Student: The target is a DUF1802 family protein from Archaea, with this sequence: MKNEALLPIWIEAANAVKKIAVNAVIIRDEPGDLRLKNQRGRPFCQVRIQRSHVGVYFLPIYYHPHLLLPEIKPALHGKTTLRFNQKNKSLVEFIAPQVNKILTVMDLY

The starting nanobody is: QWQLVESGGGLVQAGGSLRLSCTASGFTFRILAMGWYRQTAGNEREWVAWISRGGSTNYADSVKGRFTISRDNAKNTVYLQMNSLKPEDTAVYYCAAAVYSRVTRLYGQYWGQGTPVTVSS

In silico complex, binder last:
């Protein structure tokens, strides 16, 4: 794990994903690294500690960008990755509703 | 009922040493990693050191070479050996634990009450 100071942020994000995406298939679940696939074997979500942020990656947003919540958009980097650090950690509260919104398309690809 | 109990803080002259300890007890959860954070008045908690269940260690740049984290698995205790202390190391030091519940399959994090360390010049 590259930056253990981010562990509190990671725990909140990973727990939010796990509580909502109960039917996703866990392929890695260790401190600082959560990786999920859908029931069809395609990547769904990753929650990972990086050097300077916690990255939350949602493959479904690539195919359905309109599902991205306006409230979480300030954390967006690129097309599918949300980045959280000490400056924007309050946005982590929107991860659960974000996951809930993408569940309806989880297995379409 | 879980507890994280820190000890070993106090007043020490610059250049001196202190050894902090933290004992975890009463956890029904798996302890994945333990570590130390510190906080000065008016600032956010700063990460200091971390040790995983497998014994892998990491340190903040500001303490590398001066501080050593270690673990006694039999006692469920972690230690922070602080050498070559400087006045800027003055802070309240908090033990922290990352845990995993097999029942809920969720992570948790817990903090001790903190132990004050003062380094006088």
């Amino acid at each position: 794990m590259k930056n253990e100071a981010l562990l509190p942020i990671w725990i909140e994000a990973a727990n939010a994903v796990k509580k909502i995406a109960v039917n996703a298939v866990i392929i890695r679940d260790e401190p600082g690294d959560l990786r999920l696939k859908n029931q069809r074997g395609r990547p769904f979500c990753q929650v990972r500690i990086q050097r300077s942020h916690v990255g939350v990656y949602f493959l479904p947003i690539y195919y359905h960008p309109h599902l991205l919540l306006p409230e979480i958009k300030p954390a967006l980097h690129g097309k599918t990755t949300l980045r959280f650090n000490q400056k924007n950690k309050s946005l982590v509260e929107f991860i659960a509703p974000q996951v809930n919104k993408i569940l309806t398309v989880m297995d379409l690809y | 009922q879980w507890q994280l109990v820190e000890s070993g803080g106090g007043l020490v002259q610059a250049g001196g040493s202190l050894r902090l300890s933290c004992t975890a007890s009463g956890f029904t959860f798996r302890i994945l990693a333990m570590g130390w954070y510190r906080q000065t008045a008016g600032n956010e908690r700063e990460w200091v050191a971390w040790i995983s269940r497998g014994g892998s260690t990491n340190y903040a740049d500001s303490v590398k070479g001066r501080f050593t984290i270690s673990r006694d698995n039999a006692k469920n205790t972690v230690y922070l050996q602080m050498n070559s202390l400087k006045p800027e190391d003055t802070a309240v030091y908090y033990c922290a634990a990352a845990v995993y519940s097999r029942v809920t399959r969720l992570y948790g994090q817990y903090w001790g009450q903190g132990t004050p360390v003062t380094v006088s010049s």

Tutor: Every structure here is modelled, and every verdict on binding is a prediction from it rather than a measurement.

Student: Numbering sequentially along each chain, what does Leu106Val/Gly108Asp do in the binder's CDR3 loop?

Tutor: Predicted affinity falls sharply. In the parent, the best design so far, Leu106 rests against target Asn15 and Lys19, while Gly108 grazes target Ile11. The variant has no reliable placement on the target. A shorter side chain at 106 or a charge beside nonpolar Ile11 could be responsible, and neither mutation is kept.

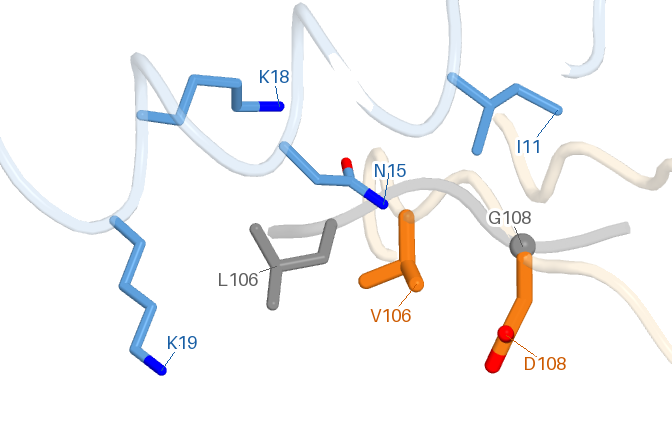
Leu106Val/Gly108Asp, with old side chains in gray, new ones in orange, and target Ile11, Asn15, Lys18 and Lys19 in blue. In every panel, a dashed line is a polar contact in that particular model; a bond that most other predictions lack is treated as absent in the text.

Student: What about Trp50Arg, in CDR2?

Tutor: It is expected to hurt badly. Trp50 lies against target Glu4, so arginine might seem a natural salt-bridge partner, yet the modelled complex becomes uncertain. The broad tryptophan ring probably supplies a fit that an opposite charge cannot replace.

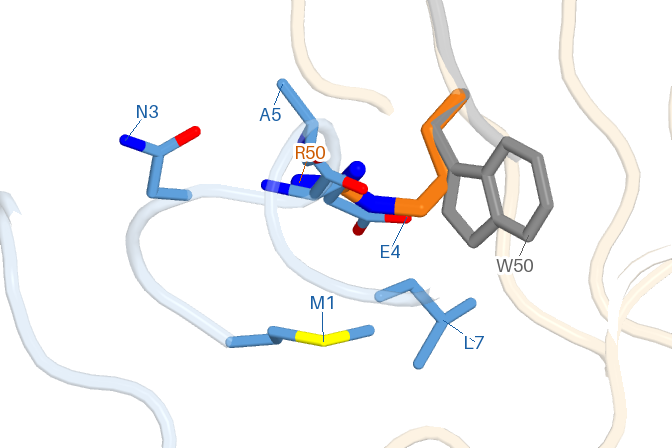
Trp50Arg, laid onto the parent's pose near target Glu4, Ala5 and Leu7.

Student: How does Ala98Ile/Gln109Tyr, in CDR3, fare?

Tutor: It ranks better and becomes the parent. Position 98 keeps its contact with target Leu7, position 109 keeps target Pro8, and both now reach target Ile11. Binder Asn58 also settles against target Glu4. The larger side chains plausibly cover more of this nonpolar helical surface, though the credit belongs to the pair.

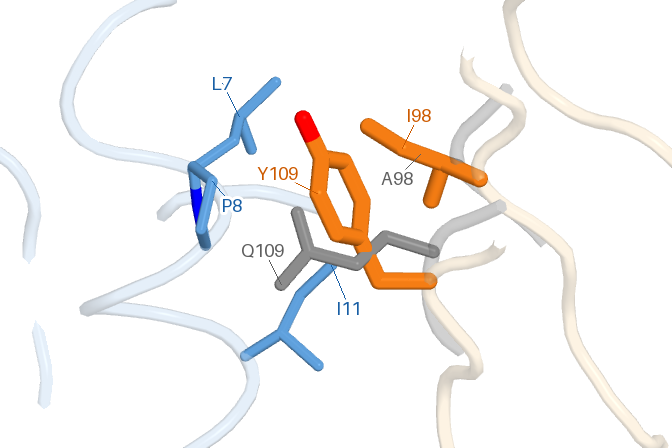
Ala98Ile/Gln109Tyr beside target Leu7, Pro8 and Ile11.

Student: And Arg105Met, in the same loop?

Tutor: It is predicted to be harmless but no real gain, so the parent keeps arginine. Both residues make a backbone hydrogen bond to target Lys18, although binder Leu106 loses its contact with that lysine. A bond through the main chain needs no particular side chain, which may explain the tolerance.

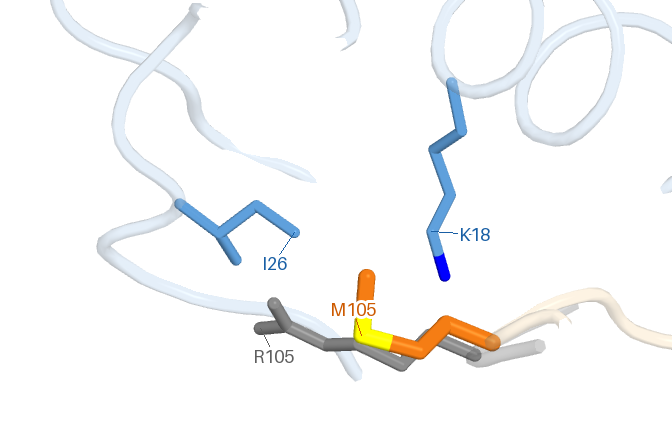
Arg105Met with target Lys18 and Ile26.

Student: What happens with Ile98Tyr/Arg105Trp?

Tutor: This variant ranks far worse. Tyr98 touches target Leu7 and Ile11 as isoleucine does, and Trp105 retains the backbone bond to target Lys18, so the contacts don't explain the drop. Either bulky ring might fit awkwardly.

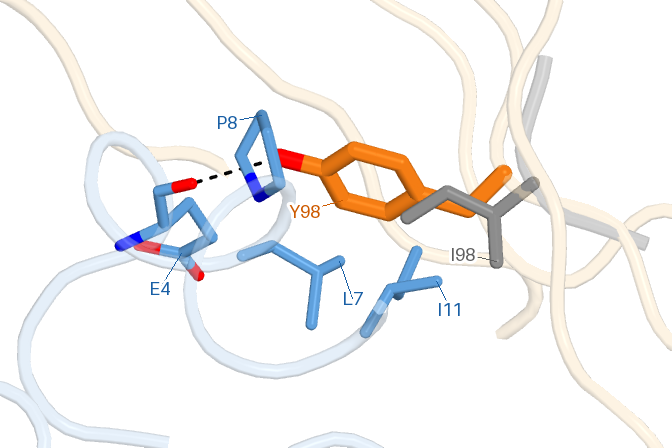
Ile98Tyr among target Glu4, Leu7, Pro8 and Ile11.

Student: What is the prediction for Leu106Asp/Tyr107Asn?

Tutor: It is expected to hurt severely. The parent's Leu106 lies against target Asn15, Lys18 and Lys19. Its Tyr107 nestles among target Trp10, Ile11, Asp29, Glu30 and Pro31, hydrogen bonding to Asp29, to the Glu30 backbone and, through its own backbone, to Asn15. With two small polar residues instead, no dependable binding arrangement emerges, probably because so much packing surface is gone.

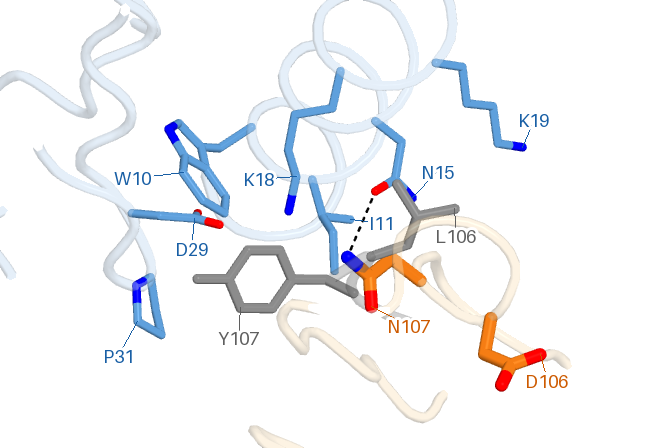
Leu106Asp/Tyr107Asn with target Trp10, Asn15, Lys19 and Asp29.

Student: How about Tyr100Phe/Leu106Glu, also in CDR3?

Tutor: Predicted affinity falls a long way. Tyr100 only brushes target Lys18 and Asp29, and phenylalanine makes no lasting contact. Glu106 still meets target Asn15 and forms a salt bridge with Lys19, but gives up leucine's packing against both lysines. Their hydrocarbon stems may matter more than their charges, though the mutation at 100 could contribute.

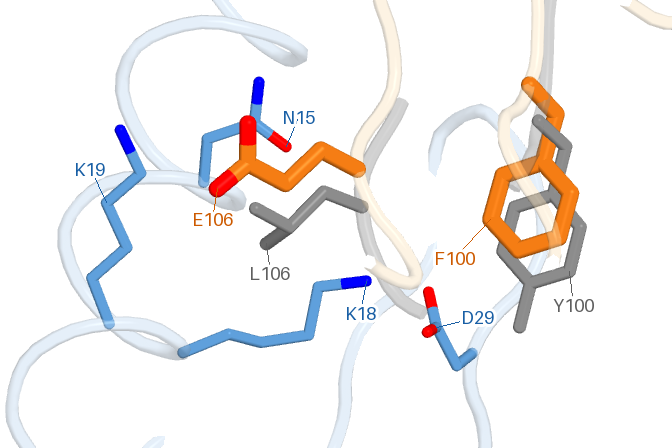
Tyr100Phe/Leu106Glu near target Asn15, Lys18, Lys19 and Asp29.

Student: What does Leu106Val do alone?

Tutor: It is predicted to be very harmful. Valine keeps target Asn15 but loses Lys18 and Lys19, and binder Asn58 loses a hydrogen bond to target Glu4. Valine is hydrophobic too, but is a carbon shorter and branches nearer the backbone, so reach seems essential. This mutation could by itself account for the result with Leu106Val/Gly108Asp.

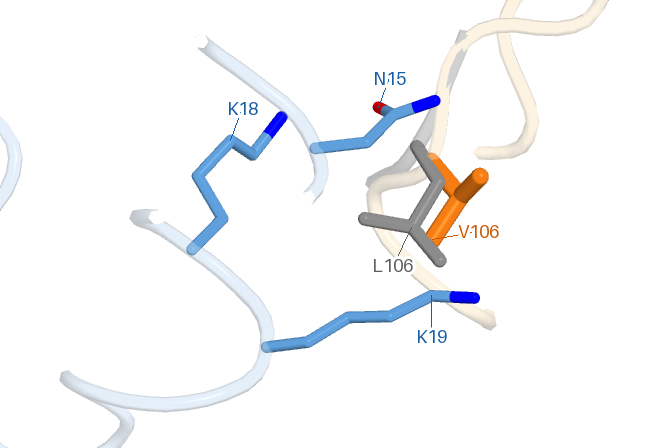
Leu106Val beside target Asn15, Lys18 and Lys19.

Student: And Val99Thr, in CDR3?

Tutor: Predicted affinity rises, and Thr99 joins the parent. Neither residue has a persistent contact with the target. Elsewhere, binder framework residue Glu44 trades a salt bridge with target Lys89 for contact with target Gln86. Swapping a methyl for a hydroxyl may adjust how the loop sits, but the contacts offer no direct explanation.

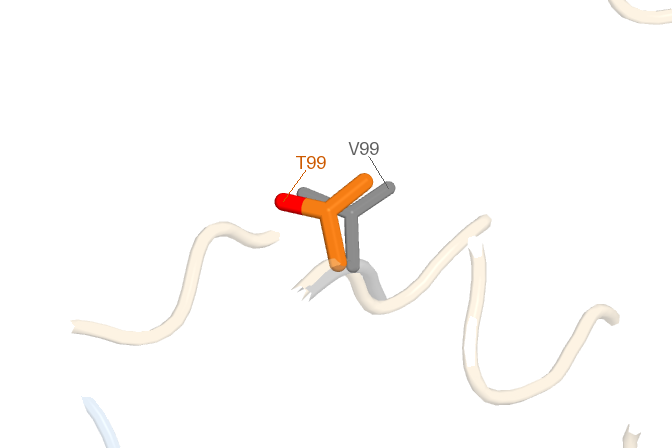
Val99Thr, with no target residue close enough to draw.

Student: What comes of Leu32Phe, in CDR1?

Tutor: It ranks much worse. Leu32 lightly touches target Pro31, whereas phenylalanine holds no stable contact, and binder Glu44 leaves target Gln86. Those losses look small for such a drop, so perhaps the ring disturbs the binder's own loops.

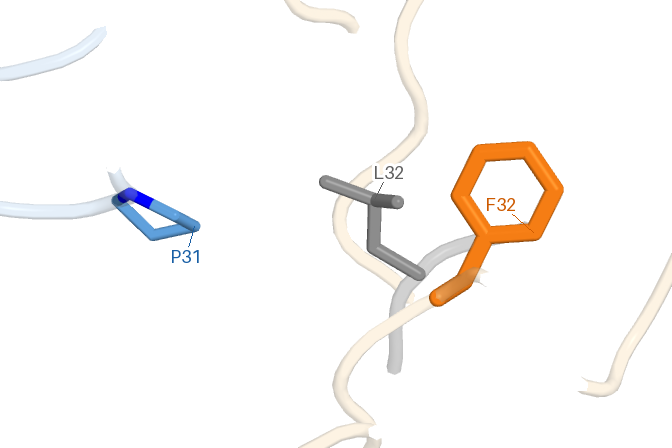
Leu32Phe with target Pro31.

Student: How does Trp50Arg/Tyr107Gln compare with the parent?

Tutor: It ranks far worse, and its position on the target is unresolved. It removes both the ring against target Glu4 and the ring among target Trp10, Ile11, Asp29 and Pro31. Since Trp50Arg alone is predicted to be very harmful, this says little about glutamine at 107.

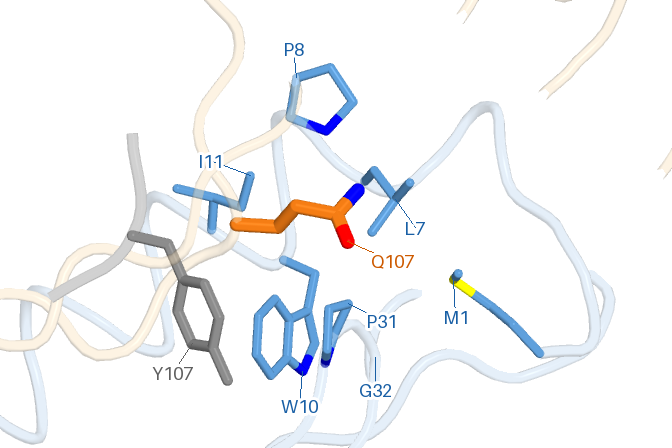
Tyr107Gln, laid onto the parent's pose near target Trp10, Ile11 and Pro31.

Student: What about Ile98Ala/Tyr109Gln, which restores two starting residues?

Tutor: That is expected to hurt. Alanine only skims target Leu7 and Ile11, where isoleucine sits snugly. Gln109 keeps target Pro8 and Ile11 and even adds a hydrogen bond to the Pro8 backbone, while binder Glu44 loses target Gln86. The added bond apparently cannot make up for the lost packing.

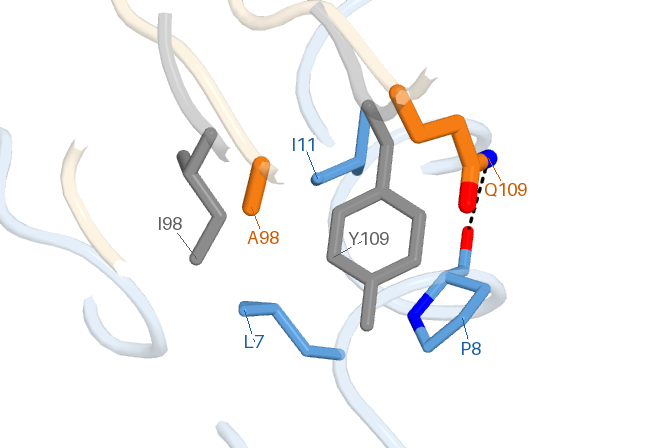
Ile98Ala/Tyr109Gln beside target Leu7, Pro8 and Ile11.

Student: And Leu106Phe/Tyr107Phe?

Tutor: Predicted affinity falls. Phe106 meets the same target residues as leucine. Phe107 keeps most of tyrosine's packing and the backbone bond to target Asn15, but loses all contact with target Asp29 and the bond to the Glu30 backbone. Binder Glu44 also loses target Gln86, and binder Asn58 its bond to target Glu4. The missing hydroxyl is a likely cause, though it isn't isolated here.

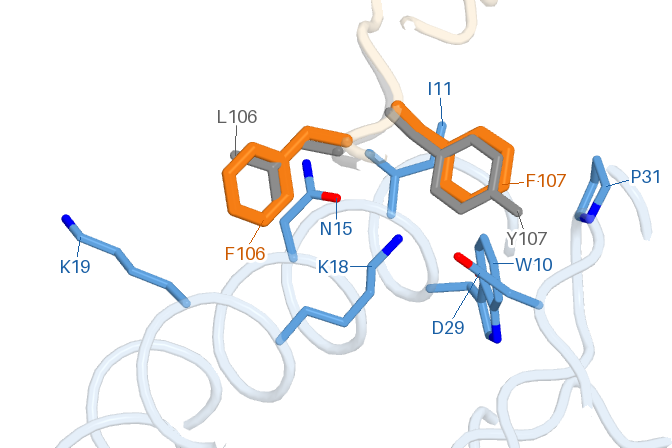
Leu106Phe/Tyr107Phe among target Trp10, Asn15, Lys19, Asp29 and Pro31.

Student: What does Tyr107Gln/Gly108Met do?

Tutor: It is predicted to be strongly harmful. Gln107 still touches target Trp10 and bonds to Asn15 and Asp29, but loses the packing against Ile11, Asp29 and Pro31 and the bond to Glu30. Met108 lacks glycine's faint contact with target Ile11, and binder Glu44 loses target Gln86. Hydrogen bonds without the ring seem insufficient, although the loop may also need glycine's flexibility.

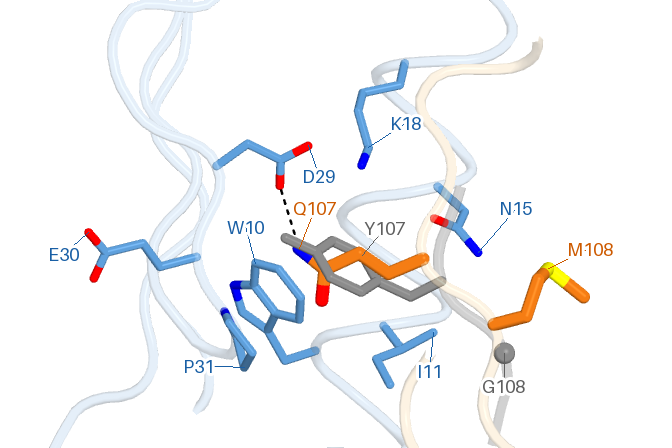
Tyr107Gln/Gly108Met with target Trp10, Ile11, Asp29 and Pro31.

Student: Where does Ile98Trp/Tyr100His rank?

Tutor: Far worse than the parent. There, Ile98 fits against target Leu7 and Ile11 and Tyr100 grazes target Lys18 and Asp29, but the variant has no trustworthy docked structure. Together with the variant carrying Tyr98, this suggests limited room for rings at 98, though both include a second mutation.

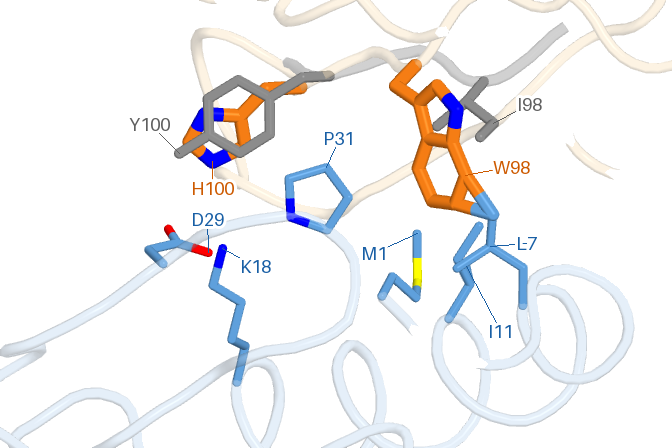
Ile98Trp/Tyr100His near target Leu7, Ile11, Lys18 and Asp29.

Student: What is expected of Arg105Glu/Tyr107Arg?

Tutor: Predicted affinity falls steeply. Glu105 loses arginine's backbone bond to target Lys18 and its contact with Ile26. Arg107 keeps target Trp10, Ile11 and Asn15 and forms a salt bridge with Asp29, but loses Pro31 and the Glu30 bond, and brings a positive charge close to Lys18. That repulsion may offset the bridge, so a charged residue has to suit all its neighbours.

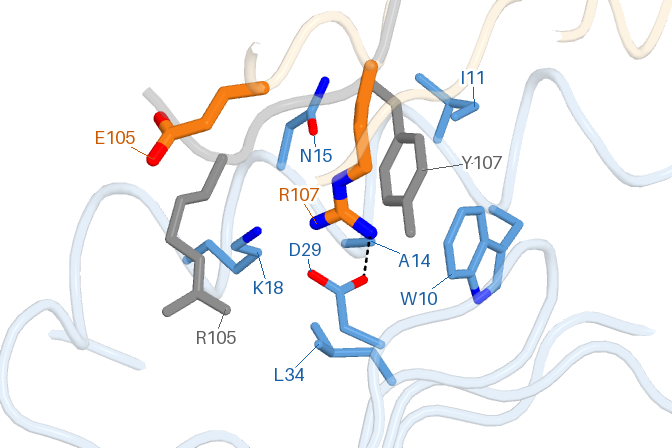
Arg105Glu/Tyr107Arg with target Trp10, Ile11, Lys18 and Asp29.

Student: How about Val103Gly, in CDR3?

Tutor: Predicted affinity is about level, and the parent retains valine. Neither residue engages the target consistently, which probably explains why the side chain is dispensable.

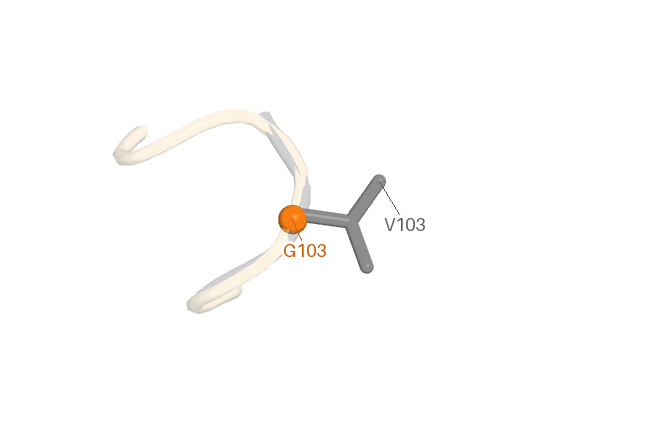
Val103Gly, with no target residue near enough to show.

Student: And Leu106Asn/Tyr107Arg?

Tutor: The pair is expected to hurt greatly, and no convincing complex forms in the prediction. Leucine's fit along target Asn15, Lys18 and Lys19, and tyrosine's between target Trp10 and Pro31, seem hard to reproduce with a short amide and a flexible charged chain.

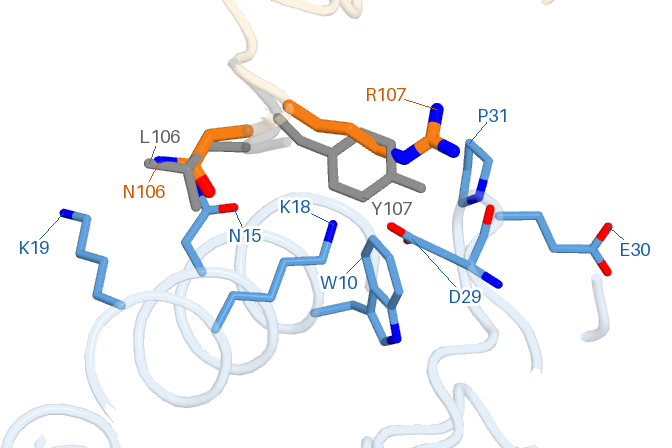
Leu106Asn/Tyr107Arg, laid onto the parent's pose near target Trp10, Asn15, Lys18 and Asp29.

Student: What happens with Asn58Lys/Tyr109Leu, in CDR2 and CDR3?

Tutor: It is expected to help, and both mutations are kept. Lys58 replaces asparagine's hydrogen bond to target Glu4 with a salt bridge, while binder Trp50 stays in place. Leu109 covers target Pro8 and Ile11 as tyrosine does, so a ring appears unnecessary there. The charge pair is a plausible source of the gain, but leucine may contribute too.

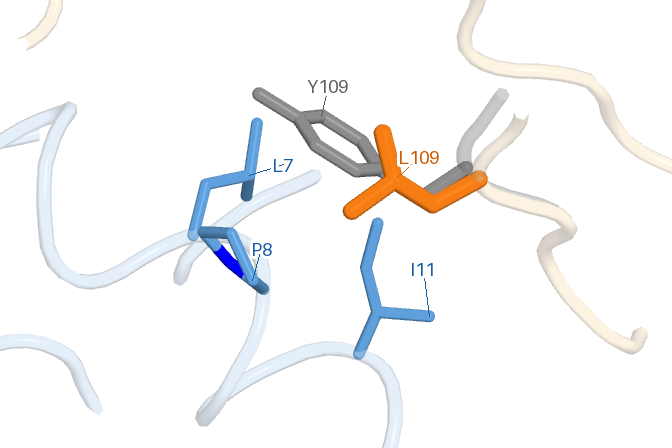
Tyr109Leu beside target Leu7, Pro8 and Ile11.

Student: Which design is best overall?

Tutor: That one, which carries Asn58Lys/Ala98Ile/Val99Thr/Gln109Leu. It ranks far better than the start, and its interface is predicted with confidence. Its sequence is: QWQLVESGGGLVQAGGSLRLSCTASGFTFRILAMGWYRQTAGNEREWVAWISRGGSTKYADSVKGRFTISRDNAKNTVYLQMNSLKPEDTAVYYCAAITYSRVTRLYGLYWGQGTPVTVSS

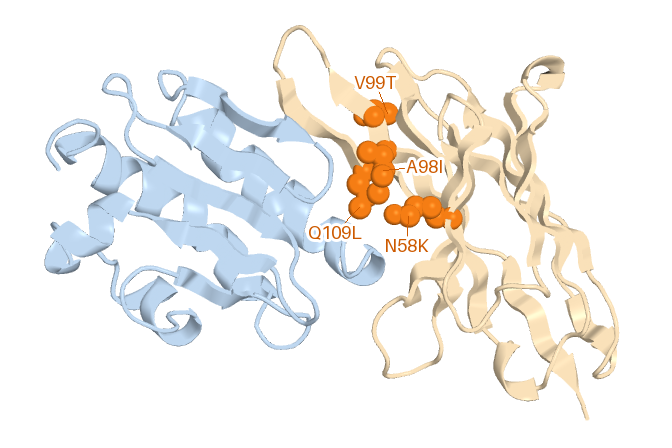
The final complex, with the target pale blue, the binder pale orange, and side chains that differ from the start as orange spheres.

Student: So what does this target want from a binder?

Tutor: The predictions favor a CDR3 anchored by Leu106 and Tyr107. Position 106 suits a nonpolar side chain long enough to reach target Lys18 and Lys19. Position 107 suits a ring against target Trp10, Ile11 and Pro31, together with a hydroxyl for Asp29. Medium-sized hydrophobic residues, Ile98 and Leu109, cover the target's helical patch of Leu7, Pro8 and Ile11. Around target Glu4, the favored arrangement is Trp50 for packing and Lys58 for charge, supported by framework Tyr37 and Trp47. Threonine is preferred over valine at 99, apparently indirectly, while 103 tolerates glycine and 105 tolerates methionine.

The predictions argue against shortening Leu106, putting arginine at 50 or enlarging Leu32 to phenylalanine. Less certainly, because the mutations come in pairs, they disfavor polar residues at 106, replacing Tyr107 or Gly108, and large rings at 98. A new salt bridge looks worthwhile here when the existing packing is preserved.